Designing a minibinder against the toxin TscT

TscT is the toxin of a type II toxin-antitoxin system from Bacilli, and the sequence used here may be one domain of it. The site is a helical surface where aliphatic and aromatic side chains mix with charged ones.

Target: MNWETKSLIEDIDIIKRKINDAVTTFDWFDDAYFKRDSDSKLTKDEIMSHGYKYHEHRRYITQHIDLLNMYLKELDTVLIDIVNASLQADQSESNA

Starting binder, 72 residues: SPELRELVIVAFELLAAVKSFRDAVKGFGDPQMEEIVDAMEDDIDEMIRILAKQDPDIADLARELREELDRQ

Backbone model:
Amino acid sequence: MNWETKSLIEDIDIIKRKINDAVTTFDWFDDAYFKRDSDSKLTKDEIMSHGYKYHEHRRYITQHIDLLNMYLKELDTVLIDIVNASLQADQSESNA
Amino acid sequence: SPELRELVIVAFELLAAVKSFRDAVKGFGDPQMEEIVDAMEDDIDEMIRILAKQDPDIADLARELREELDRQ
Repeated sequence: MNWETKSLIEDIDIIKRKINDAVTTFDWFDDAYFKRDSDSKLTKDEIMSHGYKYHEHRRYITQHIDLLNMYLKELDTVLIDIVNASLQADQSESNA
Repeated sequence: SPELRELVIVAFELLAAVKSFRDAVKGFGDPQMEEIVDAMEDDIDEMIRILAKQDPDIADLARELREELDRQ
């Protein structure tokens, strides 16, 4: 039980960290995409069209990144709860 | 175990968010970004598989949540 629970938590945590690394990469893309000064020459109409869609896309991307980070934190909380419950059970069994 | 049920529920919430994020990412047309989203989805599916193996009740929950997600 205790060893199997520890192995499970470690396997889940490894996967969670891979997902977190991917989300962090998207934070970097978000910063690059929405703060980049364009060197490309655009028409005035293209600049106005991109400017309108720019804020819509930025808000949508940022909202999703925030949501992903929120669920990653929730996952960490549940993993910590499992660890704490397992440690308390072991201490109770070994207590003289 | 209530904690294992909670893990599965959060994993499916994360999966749904990643699938929705894929739609946002498609607008950029960057194959590397789409590949990263695909890898995240595969990773979350692996997490769900690991959790479903722990207990038949957890496997039943994962199946129900998968069916719900597919209906969206």

The binder lays two helices against this site. Each trial edits the incumbent, the best design so far, and is compared with it. Every structure and outcome here comes from a computer prediction, and none from an experiment.

1. What do L4M and L14I do in the binder's first helix? The design ranks about level, so the starting binder remains the incumbent. Met4 settles against the target's Leu8, which Leu4 only grazed, while Ile14 keeps the target's Tyr71 but gives up Ile19 and Leu68. The gain and loss may cancel.

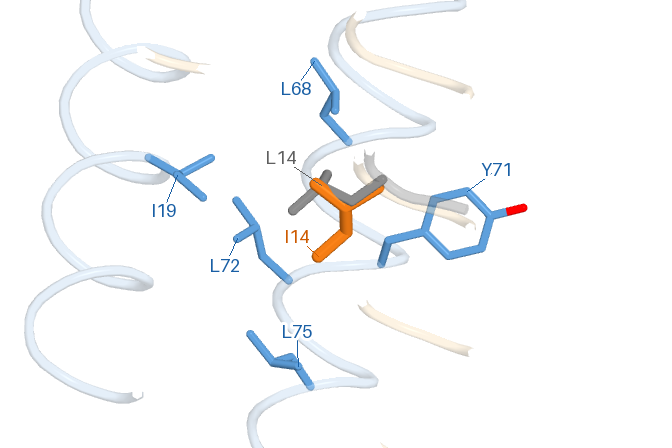
L14I beside target Ile19, Leu68 and Tyr71, with the old side chain gray, the new one orange and target residues blue. Each close-up shows one of several predicted models, with close polar atoms joined by dashes; the text goes by what most predictions agree on, which may be fewer bonds.

2. How does the binder take L7R with L14F? Predicted affinity is far lower, and no reliable pose emerges. The binder's Leu7 lay against the target's Val78, Leu79 and Ile82. A charge on that greasy patch is a plausible cause, though the rigid ring at position 14 could also fit poorly.

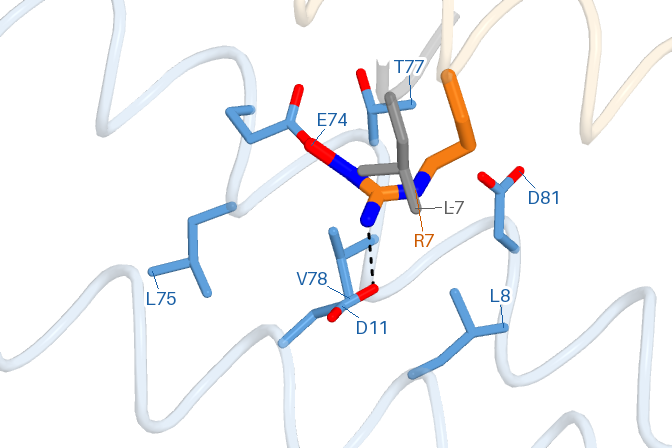
L7R near target Leu75, Val78 and Asp81.

3. What about V10I with L14M? The result is expected to be a stronger binder and becomes the incumbent. Ile10 adds the target's Tyr71 to its existing neighbors Glu74 and Leu75. Met14 keeps the target's Ile19 and Tyr71, trading Leu68 for Leu72 and Leu75. Longer nonpolar side chains probably fill this region better, but neither edit can be credited alone.

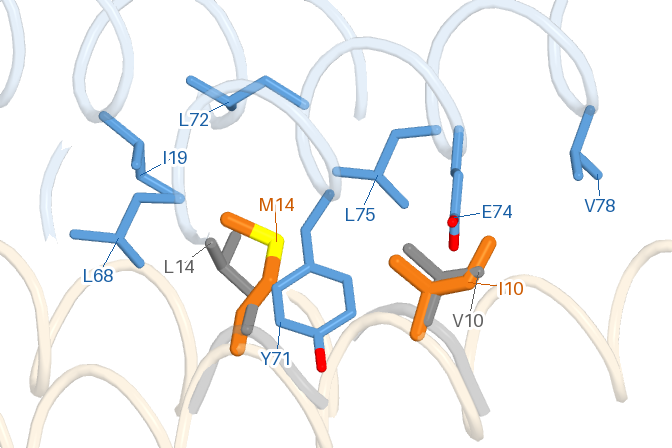
V10I and L14M among target Ile19, Tyr71, Leu72 and Leu75.

4. In the second helix, what comes of I36V and E46R? This design ranks lower. The binder's Ile36 covered the target's Ala22, Thr25 and Phe26, and its Glu46 rested on Ile15. Neither replacement holds a lasting contact, so lost packing at either position could be responsible.

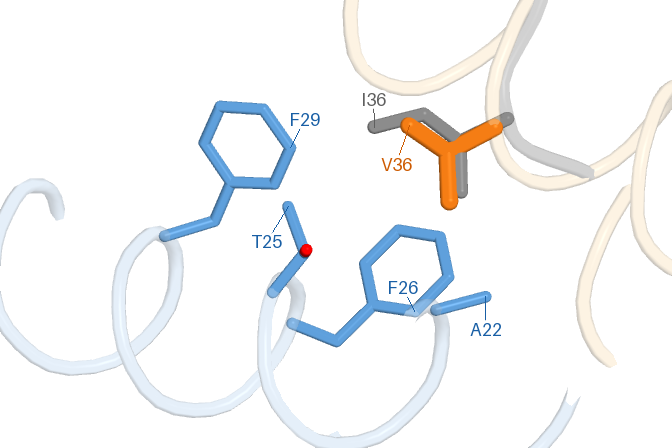
I36V by target Ala22, Thr25 and Phe26.

5. And E6Q with I36A? Predicted affinity is lower. Gln6 meets the target's Val78 just as glutamate did, whereas Ala36 retains only Phe26. Both trials that shorten the binder's Ile36 lose ground, suggesting that its bulk is needed to cover this surface.

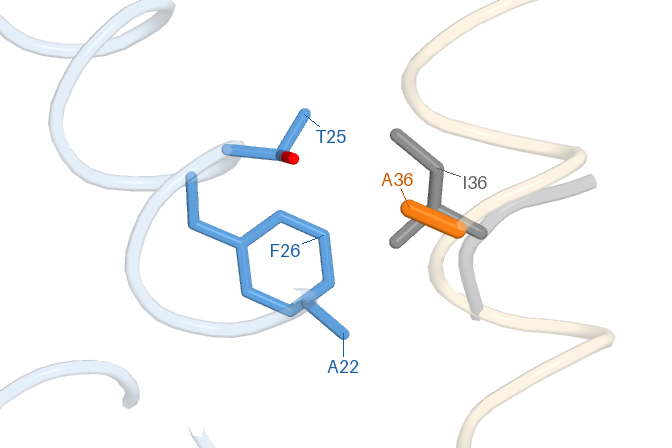
I36A facing target Ala22, Thr25 and Phe26.

6. Do E3H and S20G make a difference? The ranking is essentially unchanged, and the incumbent stays. His3 extends from the target's Ile82 to Val78 and Asp81, while Gly20 loses the serine's hydrogen bond to the target's His64. Either that bond is worth little or the extra packing offsets it.

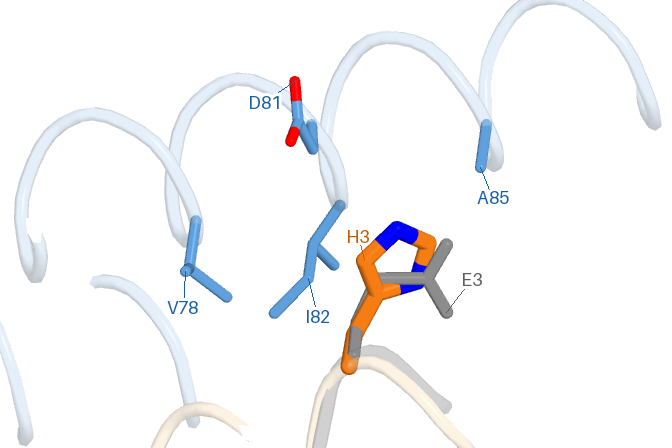
E3H alongside target Val78, Asp81 and Ile82.

7. How do I44K and M47L fare? The variant is expected to be a far weaker binder, with no dependable placement. The binder's Ile44 touched the target's Ile19, and its Met47 nestled among Ile12, Ile15 and Leu75. Lysine would bring charge into a nonpolar area, and branched leucine may fit less readily than flexible methionine.

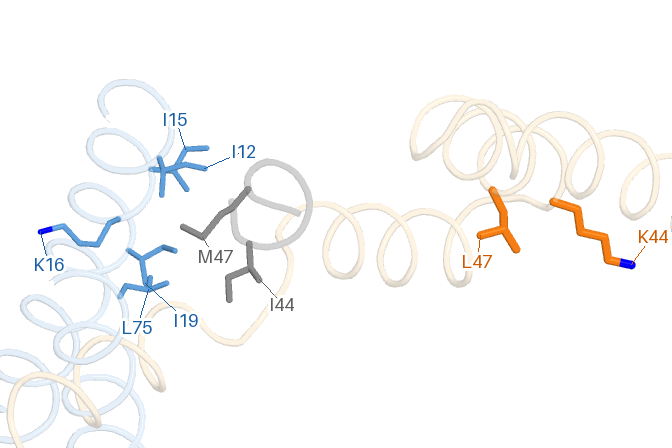
I44K and M47L overlaid near target Ile12, Ile15, Ile19 and Leu75.

8. What happens with E13D and the loop edit D30H? Predicted affinity holds about steady, so neither is kept. Asp13 stays on the target's Tyr71 and no longer crowds the like charge of Glu74. His30 packs against the target's Tyr33, replacing a hydrogen bond to it. Easing the repulsion brings no evident net benefit.

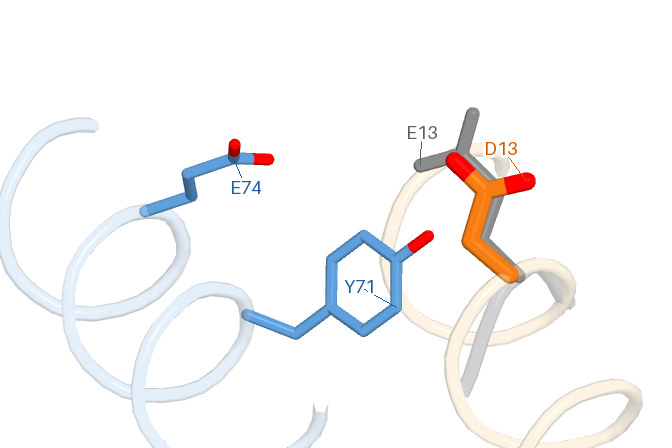
E13D next to target Tyr71 and Glu74.

9. What if E13D comes with L7I? The design ranks alongside the incumbent without replacing it. Ile7 keeps the target's Val78 and swaps Leu79 for Leu75, while Asp13 behaves as before. The binder's Met14 slips off the target's Ile19 and Leu75, but another aliphatic residue at position 7 appears acceptable.

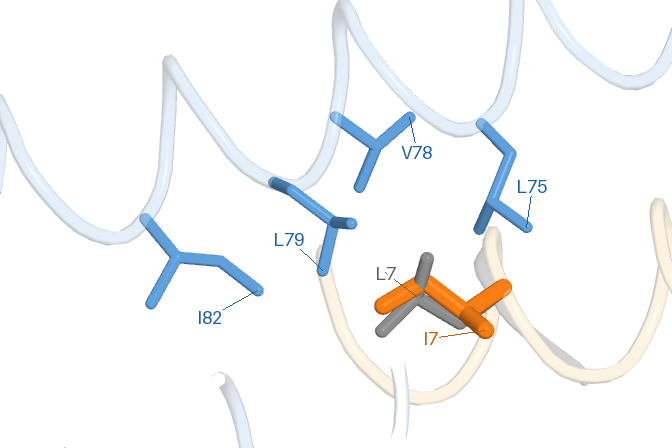
L7I against target Leu75, Val78 and Leu79.

10. Where do E3N and D43Y leave the design? Predicted affinity is much the same, and the incumbent stands. Asn3 touches the target's Val78 as well as Ile82. Tyr43 still packs on the target's Lys18 and Ile19 but cannot form aspartate's salt bridge with Lys18. The bridge seems dispensable, at least with a ring in its place.

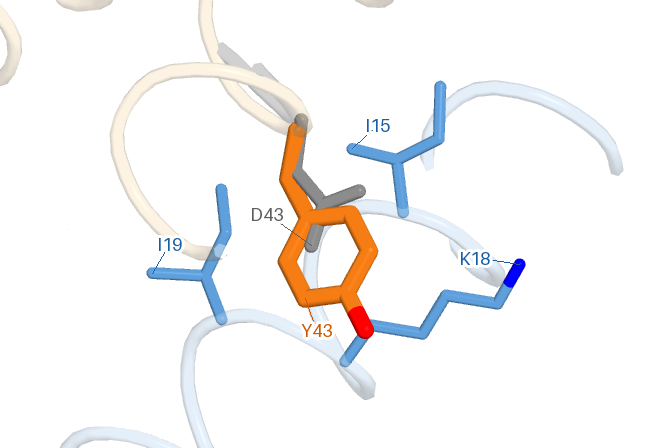
D43Y beside target Lys18 and Ile19.

11. What follows from M47F and L51Q? The design ranks far lower and has no convincing pose. The binder's Met47 and Leu51 both leaned on the target's Ile12. A stiff ring may crowd that spot, and a polar amide would cover it poorly, so either edit could be the cause.

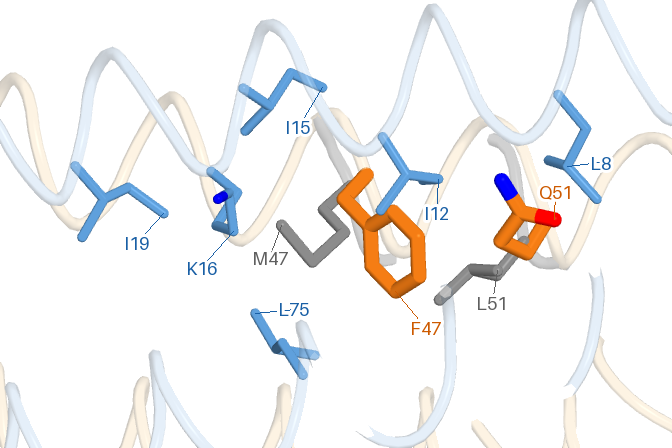
M47F and L51Q overlaid near target Leu8, Ile12 and Ile15.

12. How does D43Y do when paired with L7E? A far weaker binder is expected, and its position on the target is uncertain. Since D43Y was tolerated in trial 10, suspicion falls on the binder's Glu7, which replaces a leucine packed against the target's Val78 and Leu79. As with arginine, charge seems a poor match there.

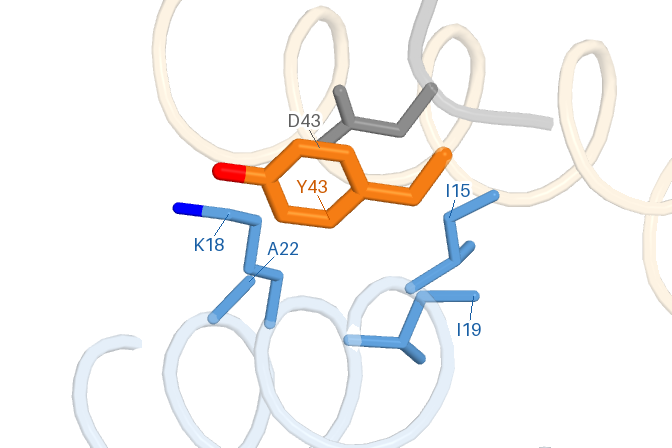
D43Y with target Ile15, Lys18 and Ile19.

13. What is the effect of E3H with I10L? The ranking barely moves, and both edits are dropped. His3 adds the target's Asp81 beside Ile82, and Leu10 meets the same Tyr71, Glu74 and Leu75 as isoleucine. The branching at binder position 10 apparently matters little.

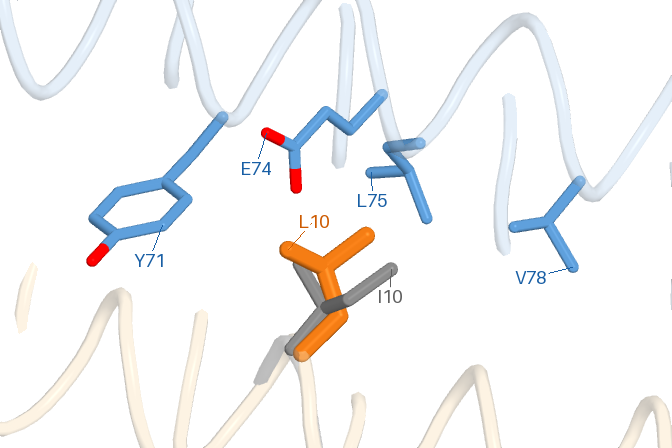
I10L among target Tyr71, Glu74 and Leu75.

14. What do E13I and I50M bring? Predicted affinity is far lower, and the binder shifts. Ile13 moves from the target's Tyr71 to Leu72, Met50 leaves Ile12 for distant Phe26 and Asp27, and the first helix loses contact with Leu79 and Ile82. These contacts describe the move without explaining it.

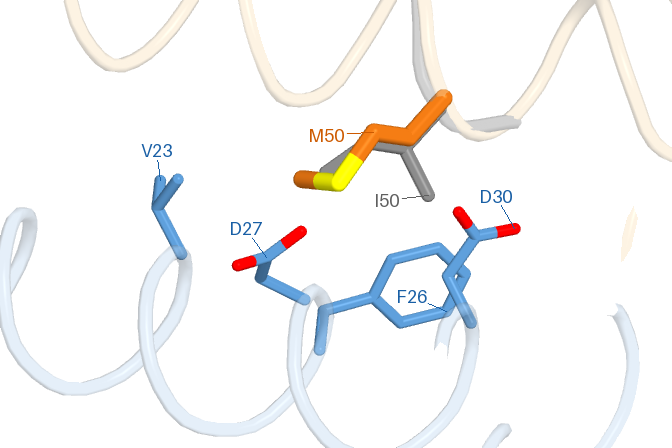
An overlay of I50M with target Phe26 and Asp27.

15. How about D43S with I44Q? The variant ranks far lower. Both binder positions leave the target's Ile19 and merely brush the area around Leu75, and the salt bridge to Lys18 disappears. The binder's Val37 and Met40 also lose the target's Phe26. Removing nonpolar bulk at position 44 may loosen the whole helix, though Ser43 could contribute.

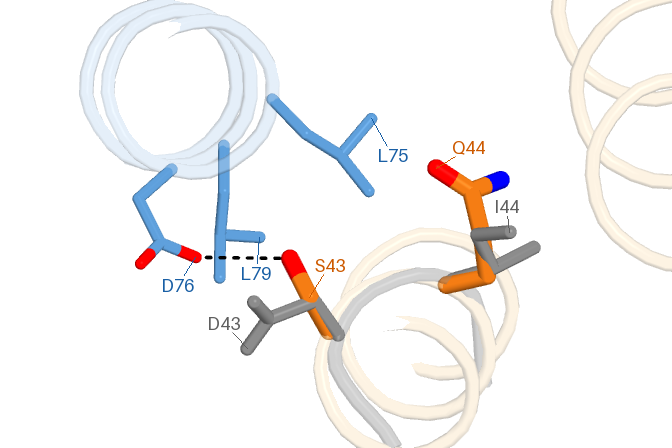
An overlay of D43S and I44Q with target Leu75, Asp76 and Leu79.

16. What comes of M14E and F21Y? Predicted affinity is far lower, with no trustworthy pose. Glutamate would put a charge where the binder's Met14 sat among the target's Ile19, Tyr71, Leu72 and Leu75. Tyr21 would add a hydroxyl near the target's Phe26, Ile61 and Leu68. Burying either polar group could be costly.

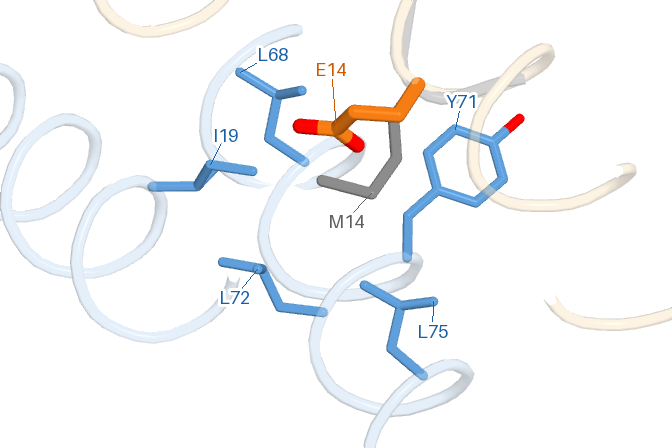
M14E overlaid among target Ile19, Tyr71, Leu72 and Leu75.

17. And A17L with F21L? This design ranks higher and becomes the incumbent. Where alanine touched only the target's Leu67, Leu17 also reaches His64, Leu68 and Tyr71. Leu21 releases Leu68 but keeps the target's Phe26, Ile61 and His64. The binder's Met14 and Val18 now meet Leu68, and its Ser20 gains a hydrogen bond to the target's Tyr60. Growing one side chain while trimming its neighbor a turn away may let the helix seat more snugly.

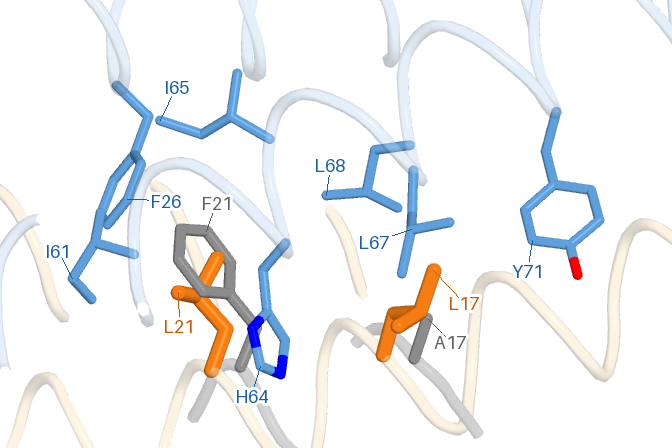
A17L and F21L against target Phe26, Ile61, His64, Leu67, Leu68 and Tyr71.

18. What do E13K and A16G change? Predicted affinity is about equal, so the incumbent is retained. Lys13 packs on the target's Tyr71 as glutamate did, and binder position 16 has no consistent contact either way. The binder's Ser20 loses its hydrogen bonds to the target's Tyr60 and His64, again at no clear net cost.

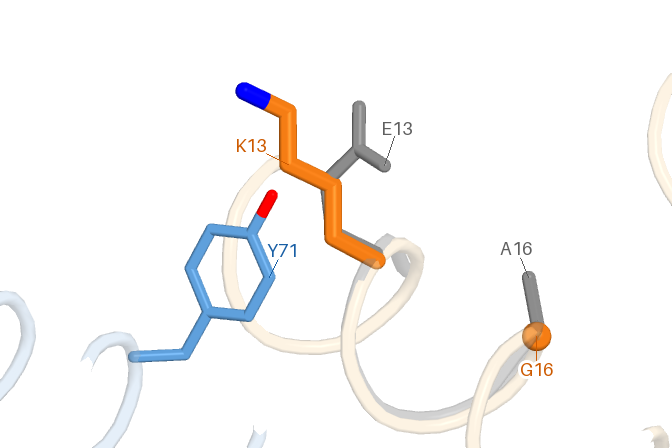
E13K and A16G near target Tyr71.

The best design is the one from trial 17, carrying V10I, L14M, A17L and F21L. It ranks far higher than the start, and its interface is predicted with confidence.

Final binder: SPELRELVIIAFEMLALVKSLRDAVKGFGDPQMEEIVDAMEDDIDEMIRILAKQDPDIADLARELREELDRQ

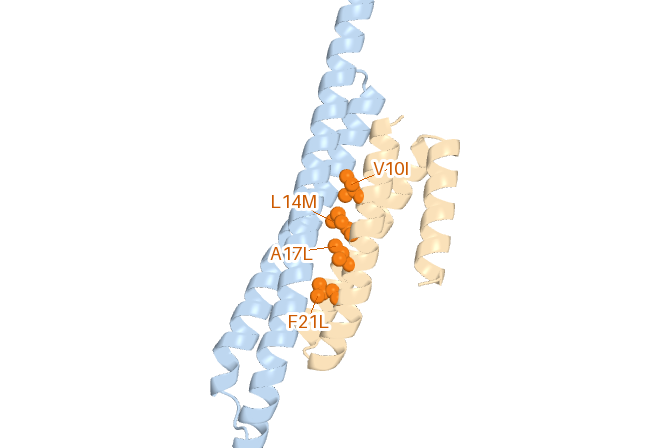
The final complex, with the target pale blue, the binder pale orange and side chains that differ from the start as orange spheres.

The predictions favor continuous nonpolar packing along both binder helices. In the first, that means leucine or isoleucine at 7 and 10, over the target's Leu75 and Val78, methionine at 14 near Ile19 and Tyr71, and leucines at 17 and 21, spanning Tyr71 to Phe26. In the second, they favor keeping Ile36 on the target's Phe26, Ile44 on Ile19, and Met47, Ile50 and Leu51 around Ile12. Binder position 3 accepts varied polar residues and 13 accepts either charge, while the polar bonds from 20 and 43 look negotiable.

The changes to avoid are charge at binder positions 7 and 14, a polar residue at 44, a smaller one at 36, and replacement of Met47. Because the edits came in pairs, these warnings remain inferences.